# Mutating a minibinder against a conjugative transposon protein

The target was a conjugative transposon protein, or possibly one domain of it: MEMKYVVPDMVQSFGTLEFAGESEPIFERDKNNRRVLARRSYNLYSDVQKGENVVVEIPVQAGEKKFKYEQKVKLVNPKLYGRGYAIGDMGHTDYVLVADDIVAVEEK

The starting design was a minibinder of 66 residues: SSELEREKIRFIKRVVENSFSGGHPSKSMRVLAELVSEEEPNTFRVTVLDEGVIYVFVVELEDLLQ

Computed backbone of the complex, before any changes:
Amino acid sequence: MEMKYVVPDMVQSFGTLEFAGESEPIFERDKNNRRVLARRSYNLYSDVQKGENVVVEIPVQAGEKKFKYEQKVKLVNPKLYGRGYAIGDMGHTDYVLVADDIVAVEEK
Amino acid sequence: SSELEREKIRFIKRVVENSFSGGHPSKSMRVLAELVSEEEPNTFRVTVLDEGVIYVFVVELEDLLQ
Repeated sequence: MEMKYVVPDMVQSFGTLEFAGESEPIFERDKNNRRVLARRSYNLYSDVQKGENVVVEIPVQAGEKKFKYEQKVKLVNPKLYGRGYAIGDMGHTDYVLVADDIVAVEEK
Repeated sequence: SSELEREKIRFIKRVVENSFSGGHPSKSMRVLAELVSEEEPNTFRVTVLDEGVIYVFVVELEDLLQ
């Protein structure tokens, strides 16, 4: 009875997304305790989420992506989940946006 | 809405809150749920609001009961 993630309505949650630069890569430890690159992170501008950049995490298997600053992009199979934690008696949630890939929006 | 619809909404709010918070109480998260269509009595649009951030998604009640 536990929901691991949700599939966000991209238009209502984020609107149009634009590339705003690379963010910190995410490393994990393998079974030999070595640091390996697991995911790449991209900063995105959203015309709905006005206050802060949106950060999306993409698995390394999708390859490195190159976009022009403010190029329109879309996410492949986006998922959203929360990472809850406590500071004393206060609960906090980090919202994590992931996707299988990030691709340019074709202009017609 | 009917008492059954309200009960479904309470359940959805509880599951979504718990799933996102990892079971930690959060005073800043608000979860709203509304029926998408009367013809689909188990399909709900959920909005999560947290300090200016808004996320919208659709859930099927059956998926939460698994």

The site centred on target strands carrying L80, Y81, G82, T93 and Y95. Beside them lay an N-terminal loop with M3, V6 and D9, a short helix from Q12 to F14, and another loop with Q49 and E52. The binder met this surface with two helices, two strands and a loop.

All structures and binding effects described here were computed, and none was measured. Each round mutated the parent sequence, meaning the best design up to that point, and was judged against it.

## Round 1: V56K

In the presence of V56K, predicted binding appeared unaffected, and the parent sequence stayed. On the binder's third strand, V56 packed against target D9 and Q12, and its backbone hydrogen-bonded to D9 and S13. Lysine lost only the packing on D9, suggesting that this position worked mainly through its backbone.

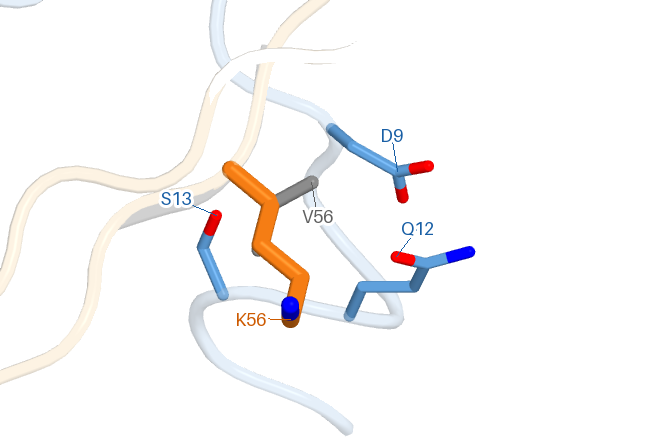
V56K beside target D9, Q12 and S13, with the old side chain gray, the new one orange and target residues blue. Dashes in these pictures mark polar contacts in a single prediction; only those that persist from model to model count as bonds in the text.

## Round 2: V53L

Binding was modelled for V53L, which helped and was carried forward. Also on the third strand, the valine had only grazed target Q49, whereas leucine packed against target Y95. Its extra carbon probably supplied the reach to meet that aromatic ring.

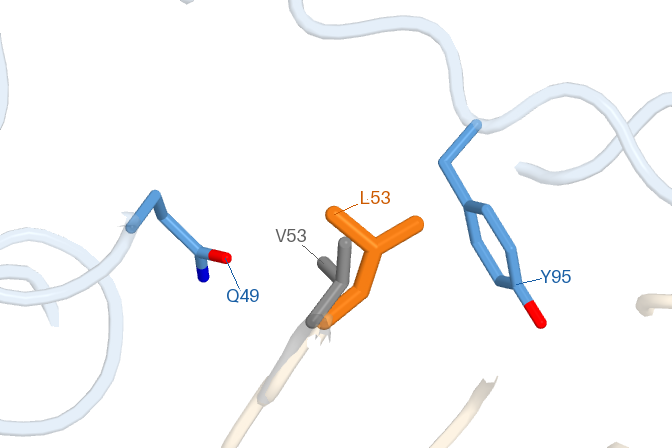
V53L with target Q49 and Y95.

## Round 3: F20L

For F20L, the model expected binding to fall, so F20 stayed. From the binder's first helix, the phenylalanine rested against target V6, L80, G82 and Y95. The variant could not be placed reliably, but leucine, though still hydrophobic, may have been too small to span that patch.

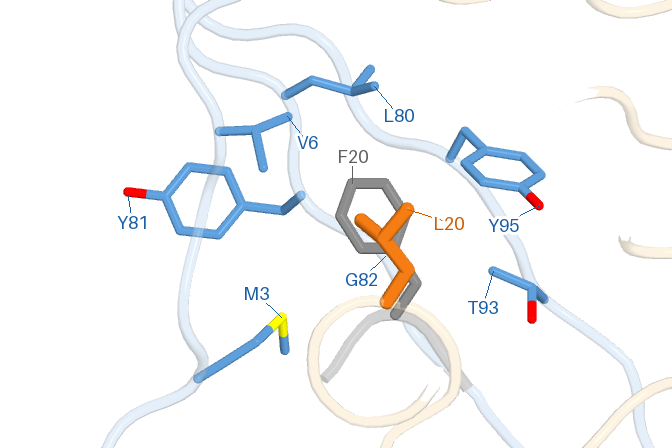
F20L with target V6, L80, G82 and Y95.

## Round 4: L64Y

With L64Y, computed binding appeared unchanged, and the mutation was left behind. L64, in the binder's second helix, only brushed target M1 and M3. Tyrosine packed against both, so the contacts did not explain the lack of gain.

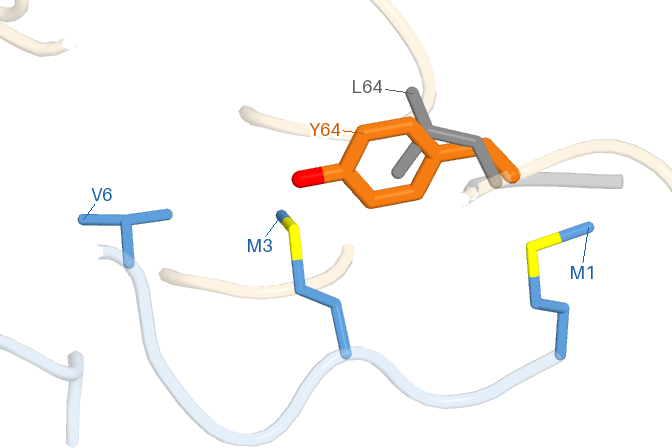
L64Y near target M1, M3 and V6.

## Round 5: L64G

Modelling of L64G indicated that it hurt binding, and it was dropped. No dependable pose emerged. Glycine removed the side chain that had lightly touched target M1 and M3, and its flexibility may also have loosened the binder's helix.

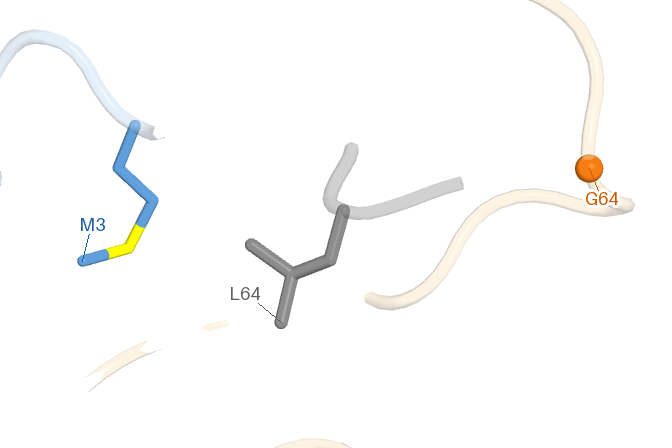
L64G laid onto the parent's pose, near target M3.

## Round 6: L53K and Y55G

For L53K with Y55G, binding was expected to fall sharply, and neither was kept. In the parent, binder L53 leaned on target Y95, while binder Y55 lay against F14, L80 and Y95. The variant's placement was uncertain. Removing a large ring from a hydrophobic patch was a plausible cause, but this round could not separate the two mutations.

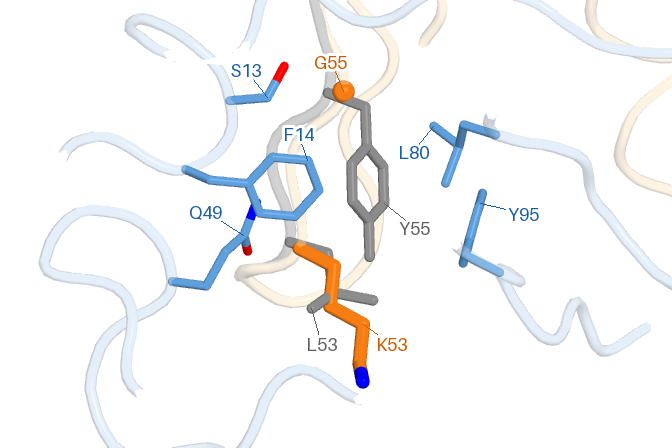
L53K and Y55G laid onto the parent's pose, with target F14, L80 and Y95.

## Round 7: F20R

In the presence of F20R, predicted binding appeared greatly diminished, and the parent sequence stood. The model found no convincing arrangement. Arginine would have brought a charge among target V6, L80, G82 and Y95, where the phenyl ring had sat, and shielding a charge from water is generally costly.

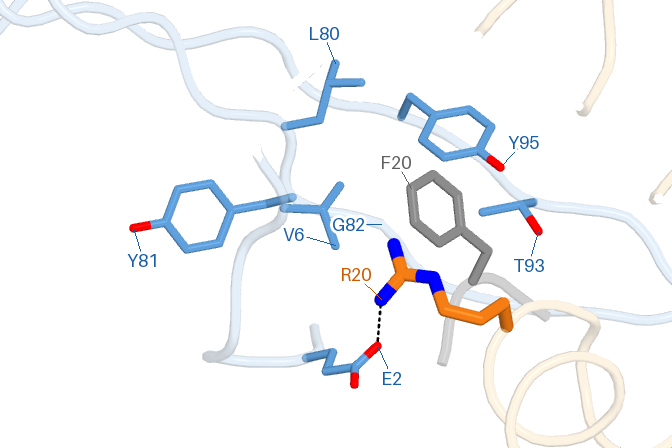
F20R with target V6, L80, G82 and Y95.

## Round 8: F20Q

Binding was computed for F20Q, which weakened it and was discarded. Its contacts could not be read with confidence. Glutamine is uncharged but polar, and probably made a poor substitute for a flat, nonpolar ring against target V6, L80 and Y95.

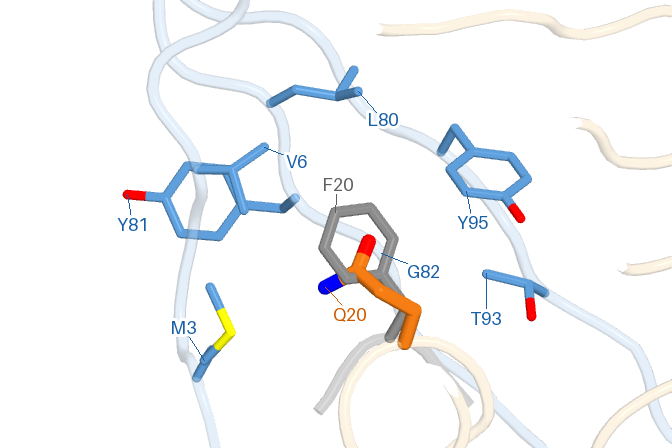
F20Q among target V6, L80, G82 and Y95.

## Round 9: F20N and R45I

For F20N with R45I, the model expected a steep fall in binding, so both were rejected. Binder R45, on the second strand, had made only glancing contact with target Q12, and the variant had no trustworthy pose. The earlier F20 results made the small, polar asparagine the likelier cause, although neither mutation was tested alone.

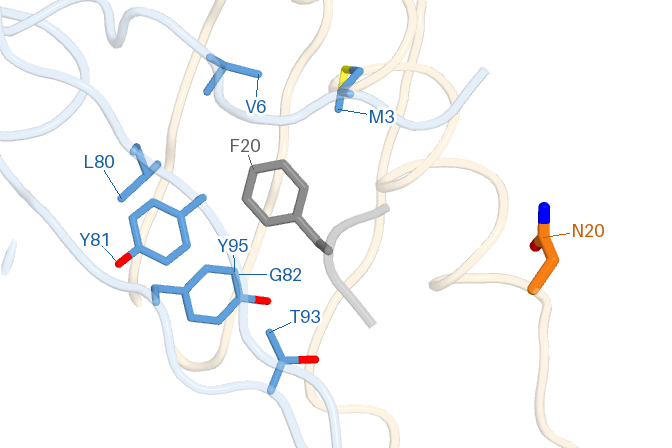
F20N laid onto the parent's pose, with target V6, L80, G82 and Y95.

## Round 10: F57M

With F57M, modelled binding appeared much weaker, and F57 was retained. This third-strand residue packed against target V6, while the methionine variant could not be positioned with certainty. That contact alone hardly explained so large a loss. The rigid ring may also have supported the binder's own fold.

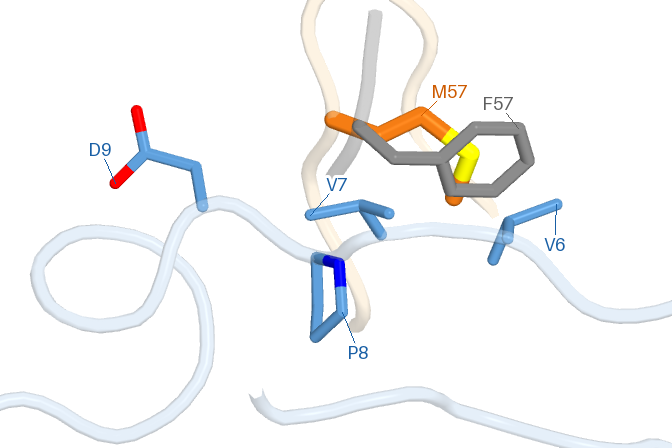
F57M beside target V6, V7, P8 and D9.

## Round 11: M29S and V58I

M29S and V58I were evaluated together and hurt predicted binding, so neither advanced. The binder's loop residue M29 had rested on target T93, and V58, on the third strand, had skimmed target V7. No reliable pose showed what replaced them. Serine may have been too short to reach T93, but a cost from V58I could not be excluded.

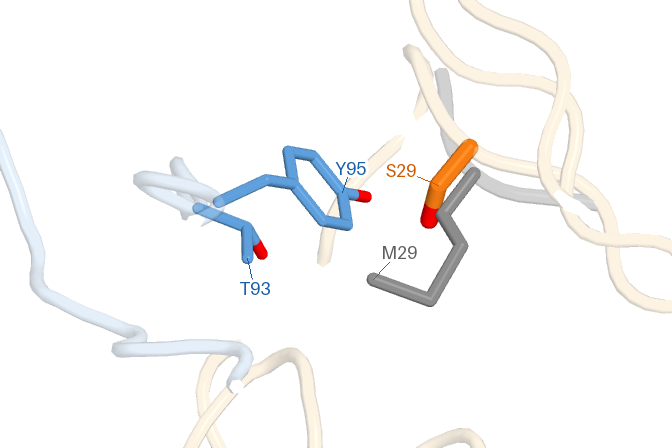
M29S with target T93 and Y95.

## Round 12: S19I and P25L

For S19I with P25L, binding was expected to hold, and the parent sequence was unchanged. In the binder's first helix, S19 had packed against target M3 and hydrogen-bonded to its backbone. Isoleucine met target K4 instead. Binder loop position 25 only grazed target G91 with either residue, and binder F20 gained contact with target Y81. Gains and losses may have cancelled.

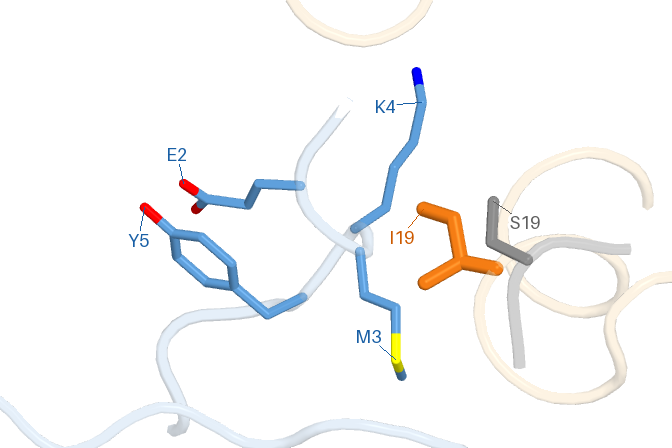
S19I beside target E2, M3, K4 and Y5.

## Round 13: D50P

In the presence of D50P, computed binding appeared severely reduced, so D50 stayed. From the binder's second strand, the aspartate both hydrogen-bonded to target Y95 and packed against it. The variant's pose was unresolved, but proline's side chain cannot form hydrogen bonds, and its ring may have distorted the strand.

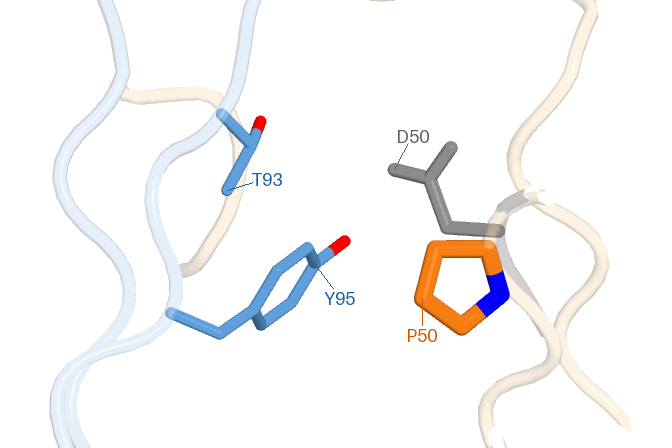
D50P with target T93 and Y95.

## Round 14: L64I

Binding was modelled for L64I, which improved it and joined the parent sequence. Where leucine had scarcely reached target M1 and M3, isoleucine settled against M3. Tyrosine had also contacted M3 without benefit, so the shape of the side chain probably mattered as well as the contact.

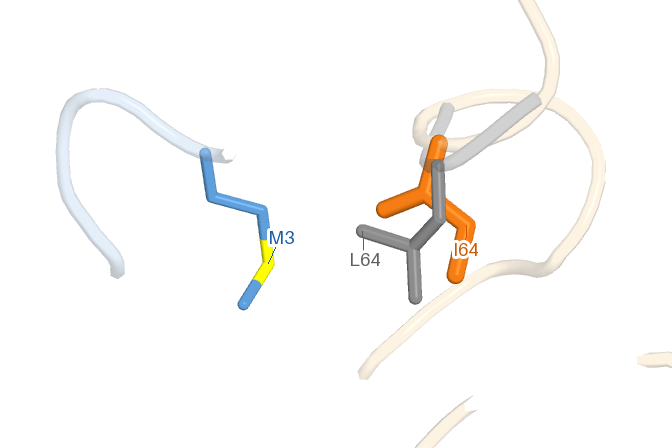
L64I next to target M3.

## Round 15: K27P and L53R

For K27P with L53R, the model expected binding to rise, and both were carried forward. In the binder's loop, K27 had no steady partner on the target, while proline lightly touched M90 and G91. Binder R53 packed against target Y95 as leucine had. Proline may have steadied the loop, and arginine's long side chain can lie along an aromatic ring, but neither could be credited alone.

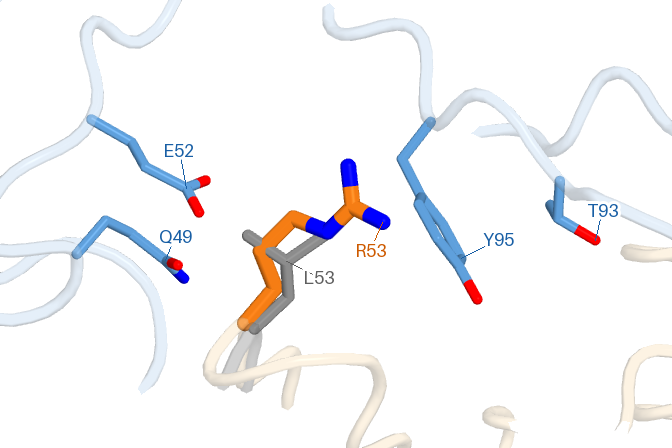
L53R with target Q49, E52, T93 and Y95.

## Round 16: Y55F and I64L

With Y55F and I64L, predicted binding appeared diminished, and the pair was set aside. Binder F55 kept the tyrosine's contacts with target F14, L80 and Y95, and L64 still met target M3, but binder V15 lost its packing on M3. Undoing round 14 could have accounted for the decline, which left the value of the Y55 hydroxyl unsettled.

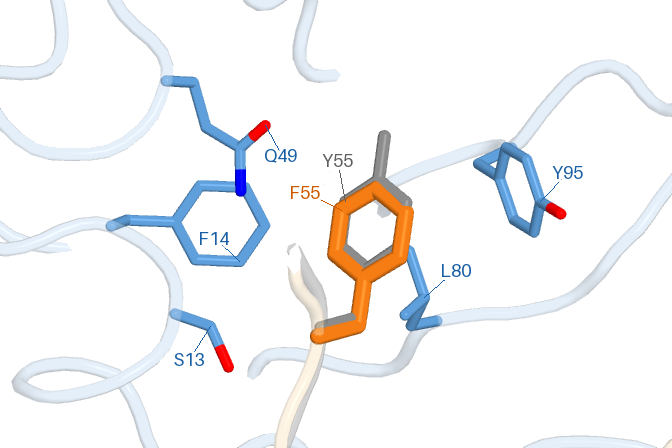
Y55F with target F14, L80 and Y95.

## Round 17: R53K

Binding was computed for R53K, which neither helped nor hurt, so arginine remained. Lysine traded the packing on target Y95 for a salt bridge with target E52, apparently an even exchange. This tolerance also pointed to Y55G as the main problem in round 6, although the parent sequence had changed since then.

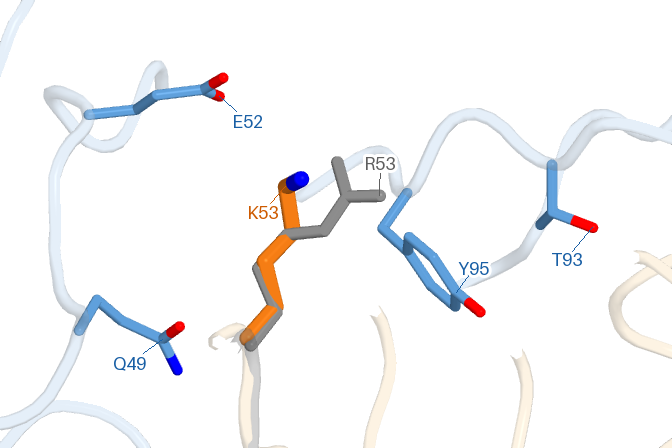
R53K with target Q49, E52, T93 and Y95.

## Round 18: V48L

For V48L, binding was expected to rise, and the mutation was kept. Valine and leucine both packed against target Y95 from the binder's second strand, and the backbone of binder F20 gained a hydrogen bond to target T93. The larger side chain may have filled the space better and shifted how the binder sat.

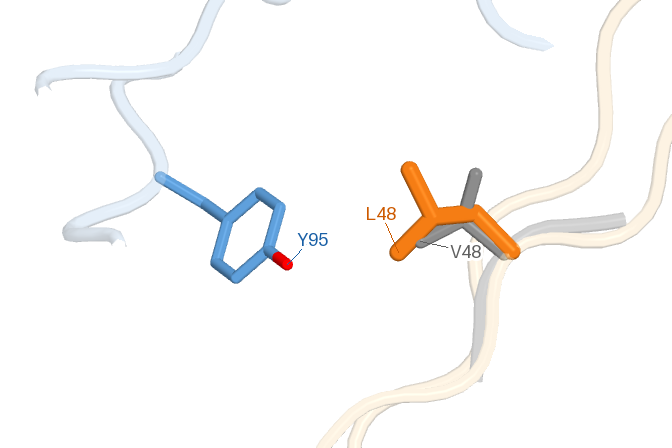
V48L beside target Y95.

## Round 19: D50R

In the presence of D50R, modelled binding appeared far weaker, and the parent sequence stood. No credible pose was obtained. A long, positive side chain probably could not reproduce the short aspartate's hydrogen bond and packing with target Y95. Together with D50P, this suggested that the interaction itself mattered, beyond any backbone strain from proline.

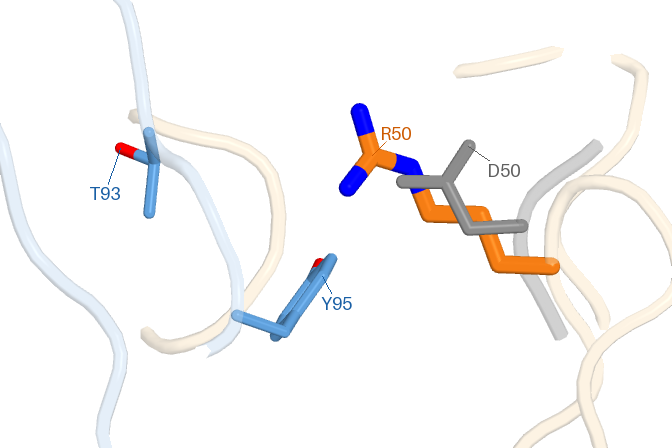
D50R with target T93 and Y95.

## The resulting design

The best design overall came from round 18: SSELEREKIRFIKRVVENSFSGGHPSPSMRVLAELVSEEEPNTFRVTLLDEGRIYVFVVELEDILQ

It differed from the start by K27P, V48L, V53R (by way of leucine) and L64I. Its predicted binding was far better than the start's, and its interface was modelled with confidence. In this complex, binder P27 packed against target M90, and binder R53 formed a salt bridge with target E52.

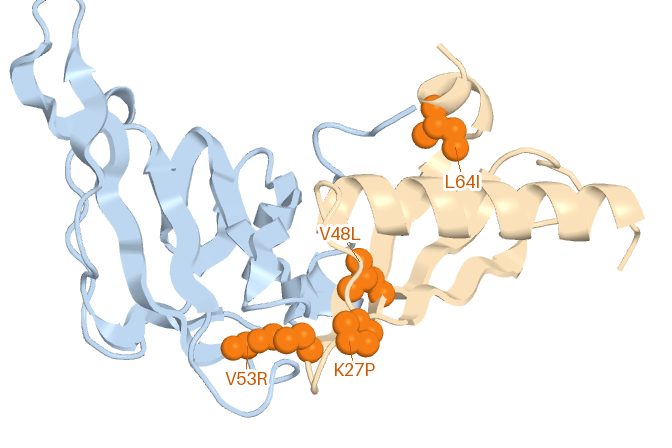
The final complex, with the target pale blue, the binder pale orange and side chains that differ from the start as orange spheres.

## What this target wants from a binder

The predictions favored aromatic residues at binder positions 20, 55 and 57, covering the hydrophobic surface formed by target V6, F14, L80 and Y95. Around Y95, they also favored aspartate at binder position 50 for its hydrogen bond, leucine over valine at 48, and a longer side chain at 53, able to reach either that ring or target E52.

Toward the edges, the preferred design placed isoleucine at binder position 64 against target M3. It also had proline at 27 and methionine at 29, though both were judged only in paired mutations. Binder position 56 hydrogen-bonded through its backbone and accepted valine or lysine.

The changes to avoid, according to the predictions, were smaller, polar or charged residues at binder position 20, methionine at 57, proline or arginine at 50, and glycine at 64 and probably at 55.